Side-chain replacements in a minibinder against ribosome-binding factor A

This site on ribosome-binding factor A from Mycoplasmatota poses a mixed chemical problem. A strand offers backbone hydrogen bonds, while the nearby helices present aliphatic side chains among charged and polar ones. A binder has to cover nonpolar surface without leaving buried polar groups unpaired.

Target sequence: MPSIQHKRKEAAYLRAVSNIVLEEITNANVSLPTVTDAKLSNDGSHLNVYVTFSKNKEKSLEALIGTEGFVRSRLATIKVQRIVPAVHFKIDESADKGQRINNILEEIKNERKS

Starting minibinder, 72 residues: QTRTFFFDYKNEKEFKESLDFFLDEAEKAKAEGKGKASLVAFVEKDEDGDYVYGLAFRYDGNLPARLKKKIQ

Predicted structure:
Amino acid sequence: MPSIQHKRKEAAYLRAVSNIVLEEITNANVSLPTVTDAKLSNDGSHLNVYVTFSKNKEKSLEALIGTEGFVRSRLATIKVQRIVPAVHFKIDESADKGQRINNILEEIKNERKS
Amino acid sequence: QTRTFFFDYKNEKEFKESLDFFLDEAEKAKAEGKGKASLVAFVEKDEDGDYVYGLAFRYDGNLPARLKKKIQ
Repeated sequence: MPSIQHKRKEAAYLRAVSNIVLEEITNANVSLPTVTDAKLSNDGSHLNVYVTFSKNKEKSLEALIGTEGFVRSRLATIKVQRIVPAVHFKIDESADKGQRINNILEEIKNERKS
Repeated sequence: QTRTFFFDYKNEKEFKESLDFFLDEAEKAKAEGKGKASLVAFVEKDEDGDYVYGLAFRYDGNLPARLKKKIQ
């Protein structure tokens, strides 16, 4: 089991990355990025950030991957740990978080049509 | 002027309603041409394993009165 400190780092990075993604993606409201998880490697050198999008998942993920270097540079300005992790964006295909968010978005869309 | 707001919800219904509101406000900002809005959602689990939903909302420009009321 990850330590409490390790889980706290992951929570801090999740919120920090969400804010940085907000700054980098203008008109994101069409694709609505959702950050569902942030997993920090045991040595703290890699951060896997799981995301989903309401549409255009492949193109939207490609755009986020292009920002990984900038996101890492922004993470260097916060004090979570001494090592600044390399950032890796991945699509969340889980039934737990990713599908739940997509279902909520689909409900909103369908209710507007009605 | 750029303003960023964070909202947390333990209730999925409240999260959905707020998401719907801010998506609508982002569409209005684009259509009116007076501001730019961005929205990112996020999901966490609390200590009990329950979901905590989050919204990060960014607005560039002067906030309309309807947004000020909601955010306040």

All structures and binding outcomes here are computed predictions, and none comes from an experiment. A script chooses the replacements in the binder, and each design is compared with the parent sequence, meaning the best one up to that point.

1. Introducing F15Y gives essentially no shift in predicted binding. Phe15, on the binder's first helix, rests against target Ile101 and Ile104, and tyrosine keeps both contacts. A few packing contacts elsewhere lapse, but the shared aromatic ring appears to serve about equally well with or without a hydroxyl. The starting sequence remains the parent.

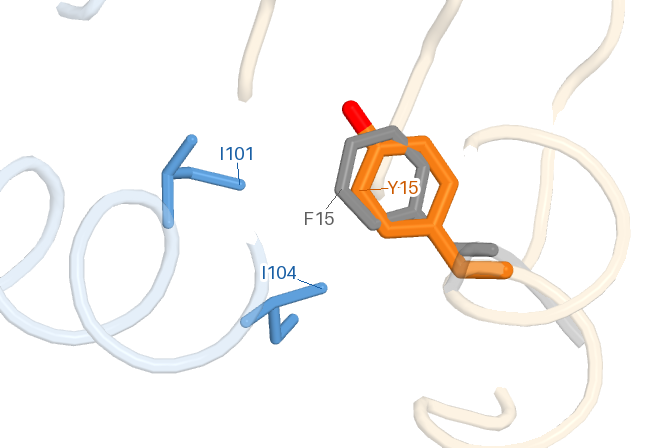
F15Y beside target Ile101 and Ile104, with the old side chain in gray, the new one in orange and target residues in blue. These views use one predicted model apiece and draw its polar contacts as dashes; a bond that most other predictions lack is treated as absent in the text.

2. A41W/V43L/E44Y is of interest because it severely impairs predicted binding. In the parent sequence, Ala41 and Val43 of the second strand form backbone hydrogen bonds with the target strand at Pro33 and Val35, and binder Glu44 forms a salt bridge with target Arg15. The new design cannot be placed reliably on the target. Bulkier side chains may obstruct strand pairing, although no single replacement can be blamed. None is kept.

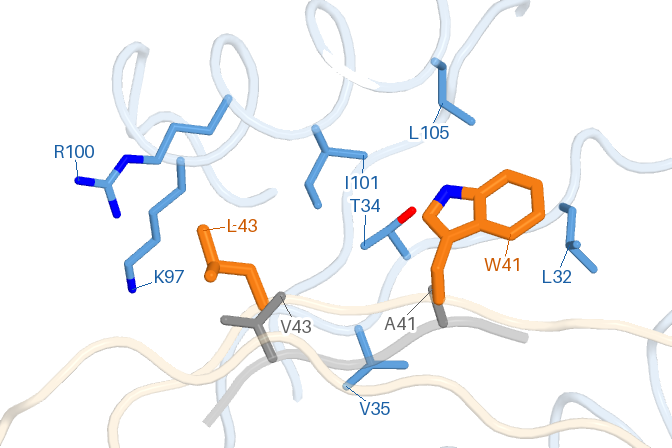
A41W and V43L with target residues including Leu32, Thr34, Val35 and Ile101.

3. Our model suggests that D20I/E27K/F57W hinders recognition of the target. Binder Ile20 still touches target Ile108 and Arg112 but lacks the salt bridge and hydrogen bond that Asp20 makes with that arginine. Binder Lys27 brings a positive charge near the same arginine, and Trp57 only grazes target Leu22. Poorer charge matching is a plausible cause, even though binder Asp24 takes up a bridge to target Arg112. The parent sequence stands.

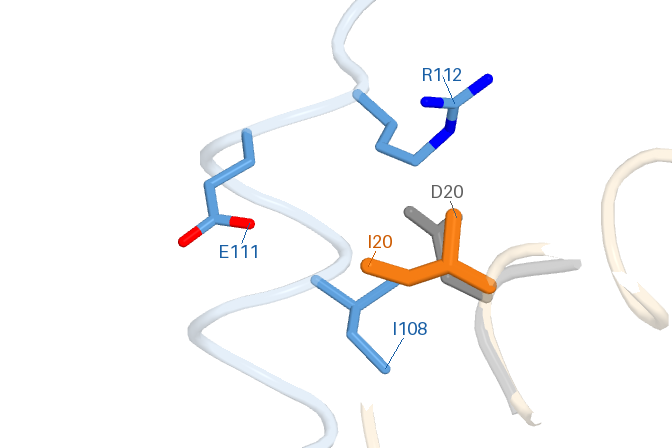
D20I with target Ile108, Glu111 and Arg112.

4. Introducing D24T/F42P/F57I produces a large decline in predicted binding. Binder Asp24 and Phe57 make only marginal contact in the parent sequence, whereas Phe42 lies against target Leu14, Arg15, Ser18 and Val35. No dependable complex emerges after the change. Proline removes both the aromatic ring and a backbone NH from the pairing strand, which makes it the likeliest cause, though it is not tested alone. The design is set aside.

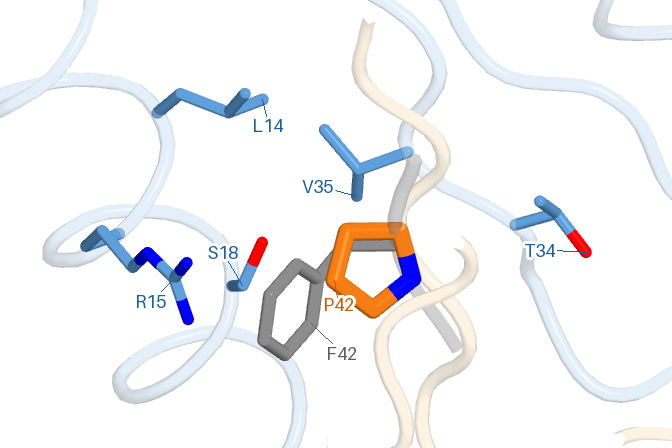
F42P with target Leu14, Arg15, Ser18, Thr34 and Val35.

5. D8Y merits a look because it leaves modelled binding about where it is. Asp8, on the binder's first strand, forms a salt bridge with target Arg15, which tyrosine merely brushes. That bridge seems dispensable, perhaps because binder Glu44 also pairs with the arginine. The replacement is not adopted.

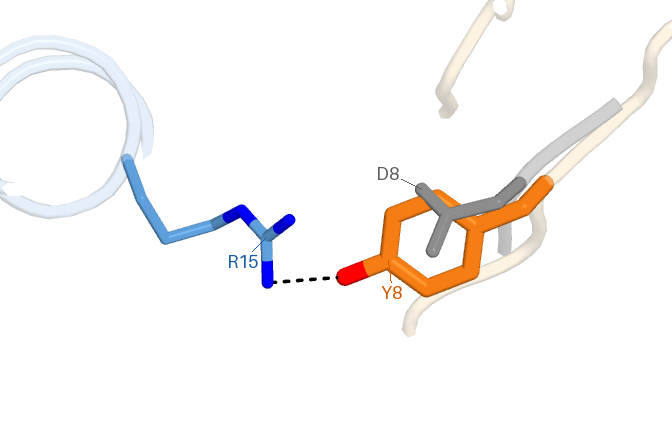
D8Y next to target Arg15.

6. Our model suggests that V43I enhances recognition of the target. Binder Ile43 preserves the backbone hydrogen bond to target Val35 and the packing against Lys97 and Ile101, and it also reaches target Thr36. Nearby, binder Tyr53 exchanges a hydrogen bond with target Arg100 for packing. Isoleucine retains the β-branching that suits a strand, and its extra carbon probably fills the space more fully. V43I enters the parent sequence.

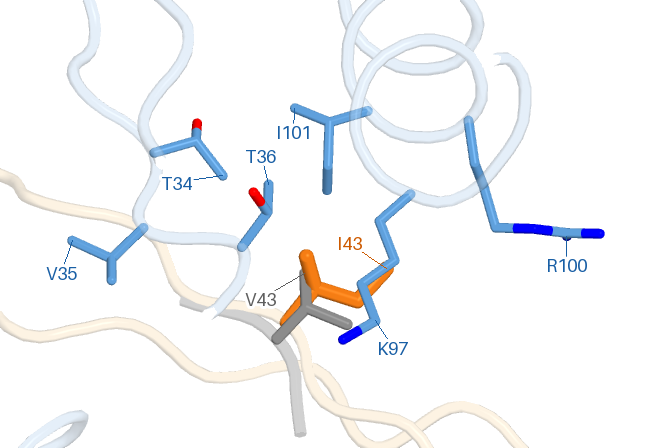
V43I with target residues including Val35, Thr36, Lys97 and Ile101.

7. With A41P/E44D/Y53F, the result is a steep decline in predicted binding. Binder Pro41 touches target Leu32 and Ile101 but loses the backbone hydrogen bonds that alanine makes with target Pro33 and Val35, and its neighbors Leu39 and Val40 shed some packing. Binder Asp44 keeps the bridge to target Arg15, and Phe53 still meets target Arg100 and Ile101. Since proline has no amide hydrogen to donate, broken strand pairing is the most plausible reading of the combined result. The parent sequence is unchanged.

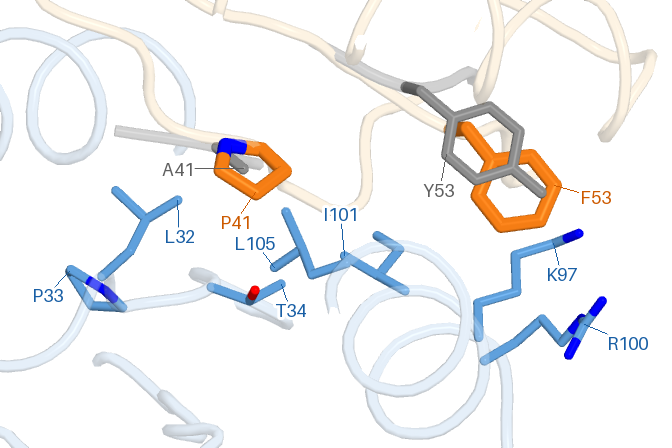
A41P and Y53F with target residues including Leu32, Pro33, Arg100 and Ile101.

8. F15R/L19R/L23E is informative because it greatly weakens computed binding. In the parent sequence, Phe15 and Leu19 cover a nonpolar patch formed by target Leu32, Ile101, Ile104, Leu105 and Ile108, with binder Leu23 at its edge. With all three charged, the model finds no convincing bound arrangement. Burying charges against aliphatic side chains is costly and probably accounts for the joint effect. These replacements are dropped.

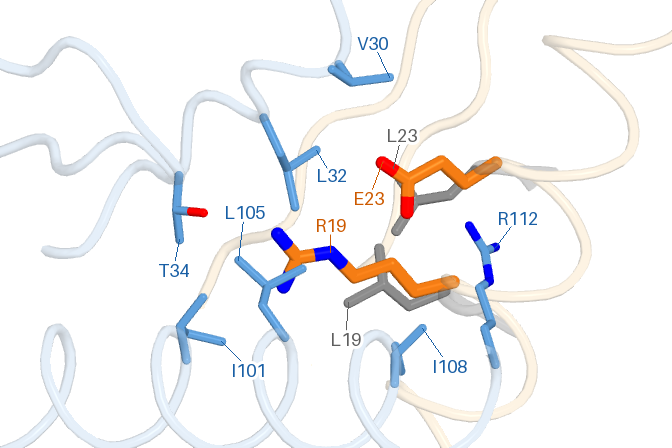
L19R and L23E, overlaid on the parent's pose, with target residues including Leu32, Leu105, Ile108 and Arg112.

9. The model indicates that F6Y/A26Q/G54N improves recognition of the target. Binder Tyr6 keeps the ring contact with target Asn19 and adds a hydrogen bond to it. Binder Gln26 has no persistent target contact, and Asn54 only skims target Arg15, whose bridge to binder Asp8 disappears. The new hydrogen bond is the most direct explanation, but the other two replacements may contribute. All three are carried forward.

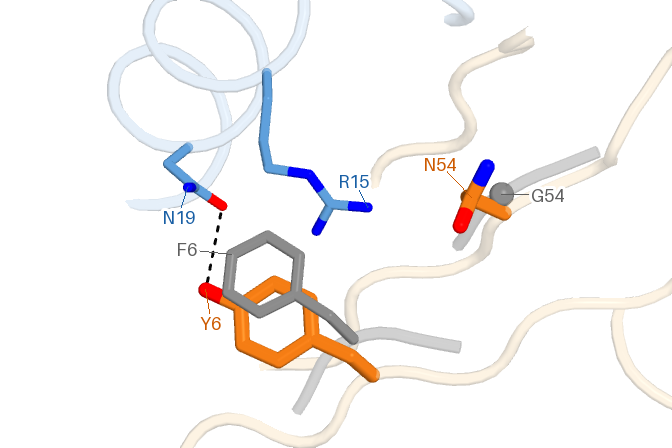
F6Y and G54N with target Arg15 and Asn19.

10. Introducing L55V/D60E yields an improvement in predicted binding. Both positions lie on the binder's third strand, and neither holds a lasting contact with the target before or after, so local contacts do not explain the gain. Elsewhere, binder Glu27 acquires a salt bridge to target Arg112 and binder Ala56 meets target Leu22, which may reflect a small adjustment in how the binder sits. Both replacements join the parent sequence.

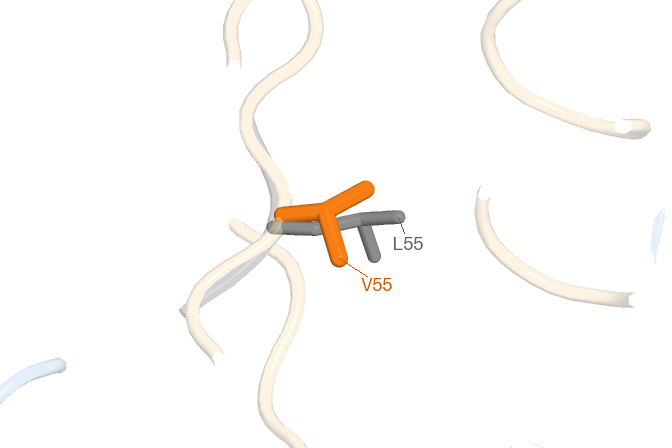
L55V, with no target residue near enough to be drawn.

11. Y6F/F15L/D20E deserves attention because it impairs modelled binding. Binder Phe6 gives up the hydrogen bond to target Asn19, while Leu15 maintains contact with target Ile104. Binder Glu20 touches target Ile108 and stays near the like charge of target Glu111, but loses the salt bridge and hydrogen bond to Arg112. Either polar loss could matter, and conserving a charge evidently need not conserve its partner. The parent sequence is retained.

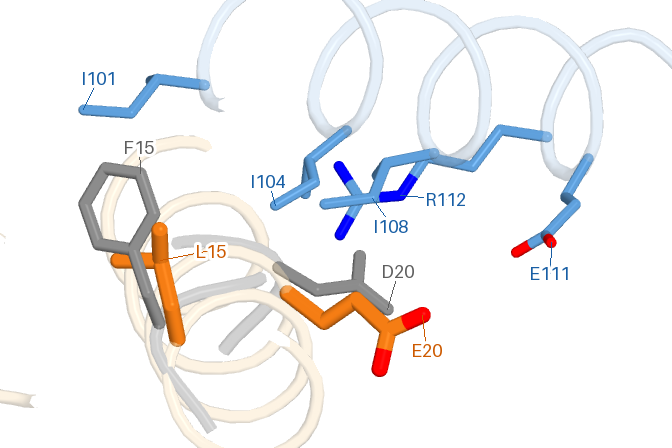
D20E and F15L with target Ile101, Ile104, Ile108, Glu111 and Arg112.

12. Our model suggests that V40W strongly hinders recognition of the target. Binder Val40 nestles among Ser18, Val21 and Leu22 of a target helix and Pro33 of the target strand. With tryptophan as the only change, the binder has no well-defined position on the target. The indole is probably too large for this recess and may hold the paired strands apart. Valine stays.

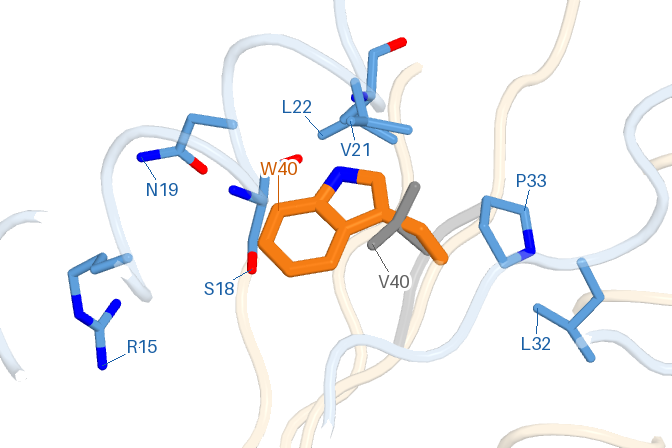
V40W, overlaid on the parent's pose, with target residues including Ser18, Val21, Leu22 and Pro33.

13. Introducing Y6L/L23K/E44P brings a large drop in expected binding. In the parent sequence, Tyr6 hydrogen bonds to target Asn19, Leu23 lies against target Leu32, and Glu44 pairs with target Arg15. The altered complex is too uncertain for contacts to be assigned. Loss of the hydroxyl, a charge beside a leucine and a proline in the pairing strand could each be harmful, and their effects cannot be separated. None is carried forward.

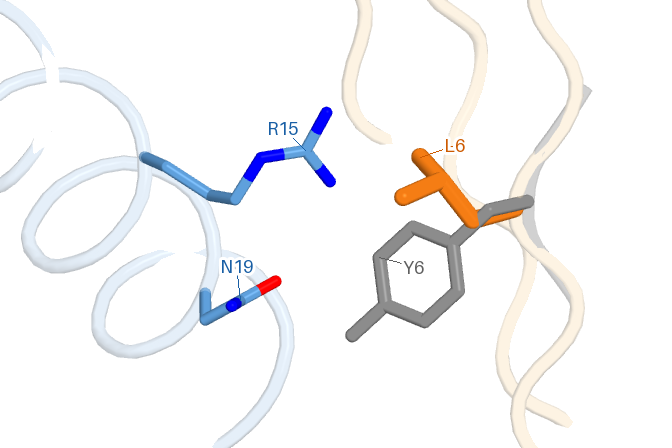
Y6L, overlaid on the parent's pose, with target Arg15 and Asn19.

14. I43S is worth examining because it sharply reduces predicted binding. Binder Ser43 retains the backbone hydrogen bond to target Val35 but loses the packing of isoleucine against target Thr36 and Ile101, and binder Val40 loses contact with target Pro33. This single replacement implies that backbone pairing is insufficient here without a nonpolar side chain spanning the target's strand and helix. Ile43 remains in the parent sequence.

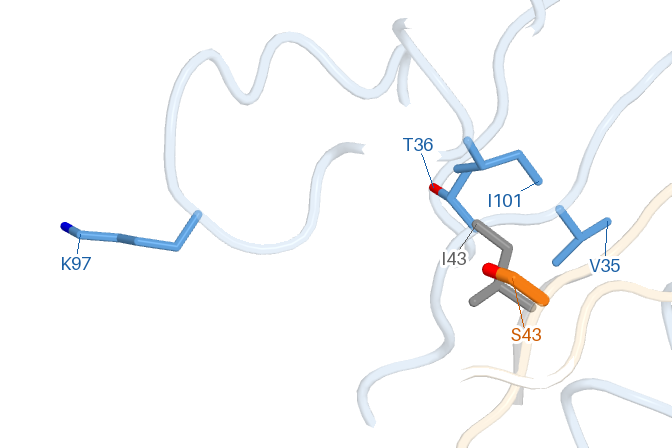
I43S with target Val35, Thr36, Lys97 and Ile101.

15. According to the model, L19F/D20G/I43V hinders recognition of the target. Binder Phe19 adds contact with target Leu105, and Val43 keeps the same partners as isoleucine, including target Thr36. Binder Gly20 preserves the backbone hydrogen bond to target Arg112 but cannot form the salt bridge, and the bridge from binder Glu27 also lapses. Weaker charge pairing, the low helix propensity of glycine and reversal of the earlier V43I gain may all contribute. The design is not adopted.

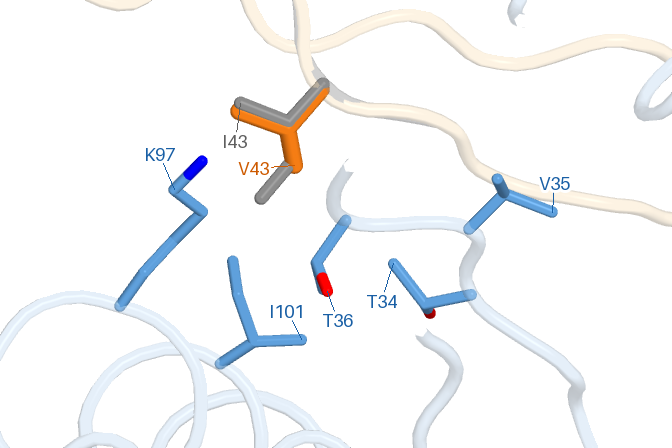
I43V with target Thr34, Val35, Thr36, Lys97 and Ile101.

16. Introducing S38F leads to a decline in computed binding. Binder Ser38 hardly reaches target Leu22, whereas phenylalanine settles against target Ile25 and Thr26. Binder Arg58 gains hydrogen bonds to the target backbone, but packing is lost between binder Ala56 and target Leu22 and between binder Lys16 and target Glu107. These mixed changes do not clearly explain the decline. Serine is retained.

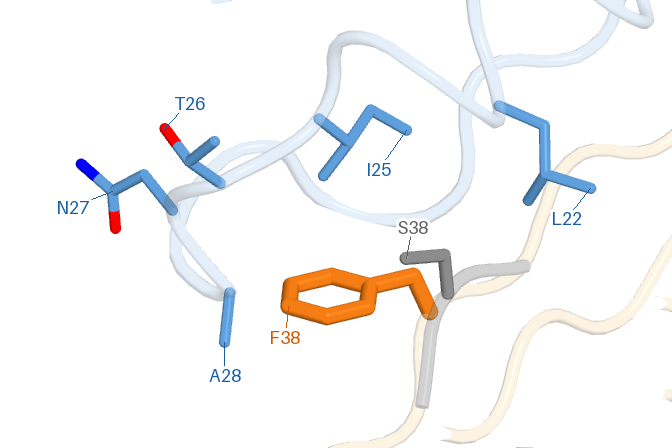
S38F with target residues including Leu22, Ile25 and Thr26.

The best sequence overall is design 10, which carries F6Y/A26Q/V43I/G54N/L55V/D60E. Its interface is modelled with confidence, and its predicted binding is far better than that of the starting minibinder.

Final sequence: QTRTFYFDYKNEKEFKESLDFFLDEQEKAKAEGKGKASLVAFIEKDEDGDYVYNVAFRYEGNLPARLKKKIQ

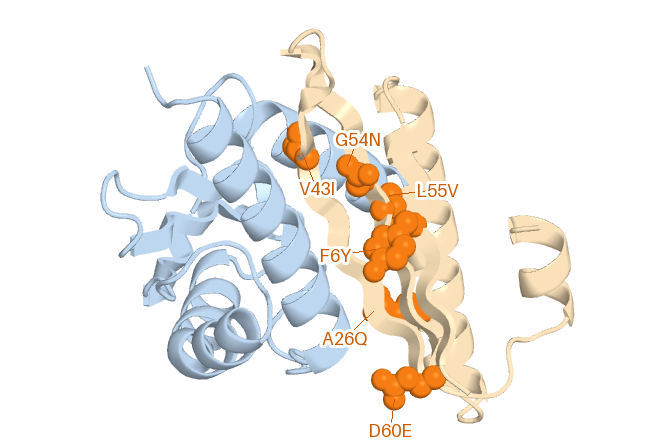
The whole final complex, with the target in pale blue, the binder in pale orange and side chains that differ from the start as orange spheres.

The predictions favor a binder whose second strand pairs with target Pro33 and Val35 through the backbone of positions 41 and 43. Along that binder strand, they favor a compact valine at 40, alanine at 41, phenylalanine at 42 and a branched nonpolar residue at 43, where isoleucine outperforms valine and far outperforms serine. The evidence is firmest at 40 and 43, which are each changed alone.

On the binder's helix, the favored pattern is nonpolar or aromatic side chains at 15, 19 and 23, facing target Leu32, Ile104 and Ile108, together with Asp20, Asp24 and Glu27 around target Arg112. The best design also pairs binder Tyr6 with target Asn19, Glu44 with target Arg15, and Lys16 with target Glu107 and Glu111, whereas the salt bridge from binder Asp8 appears optional. The predictions disfavor bulky aromatics at binder positions 38 and 40 and a small polar residue at 43. On the less direct evidence of combined replacements, they also disfavor proline in the pairing strand, charges on the helix's nonpolar face and the loss of Asp20.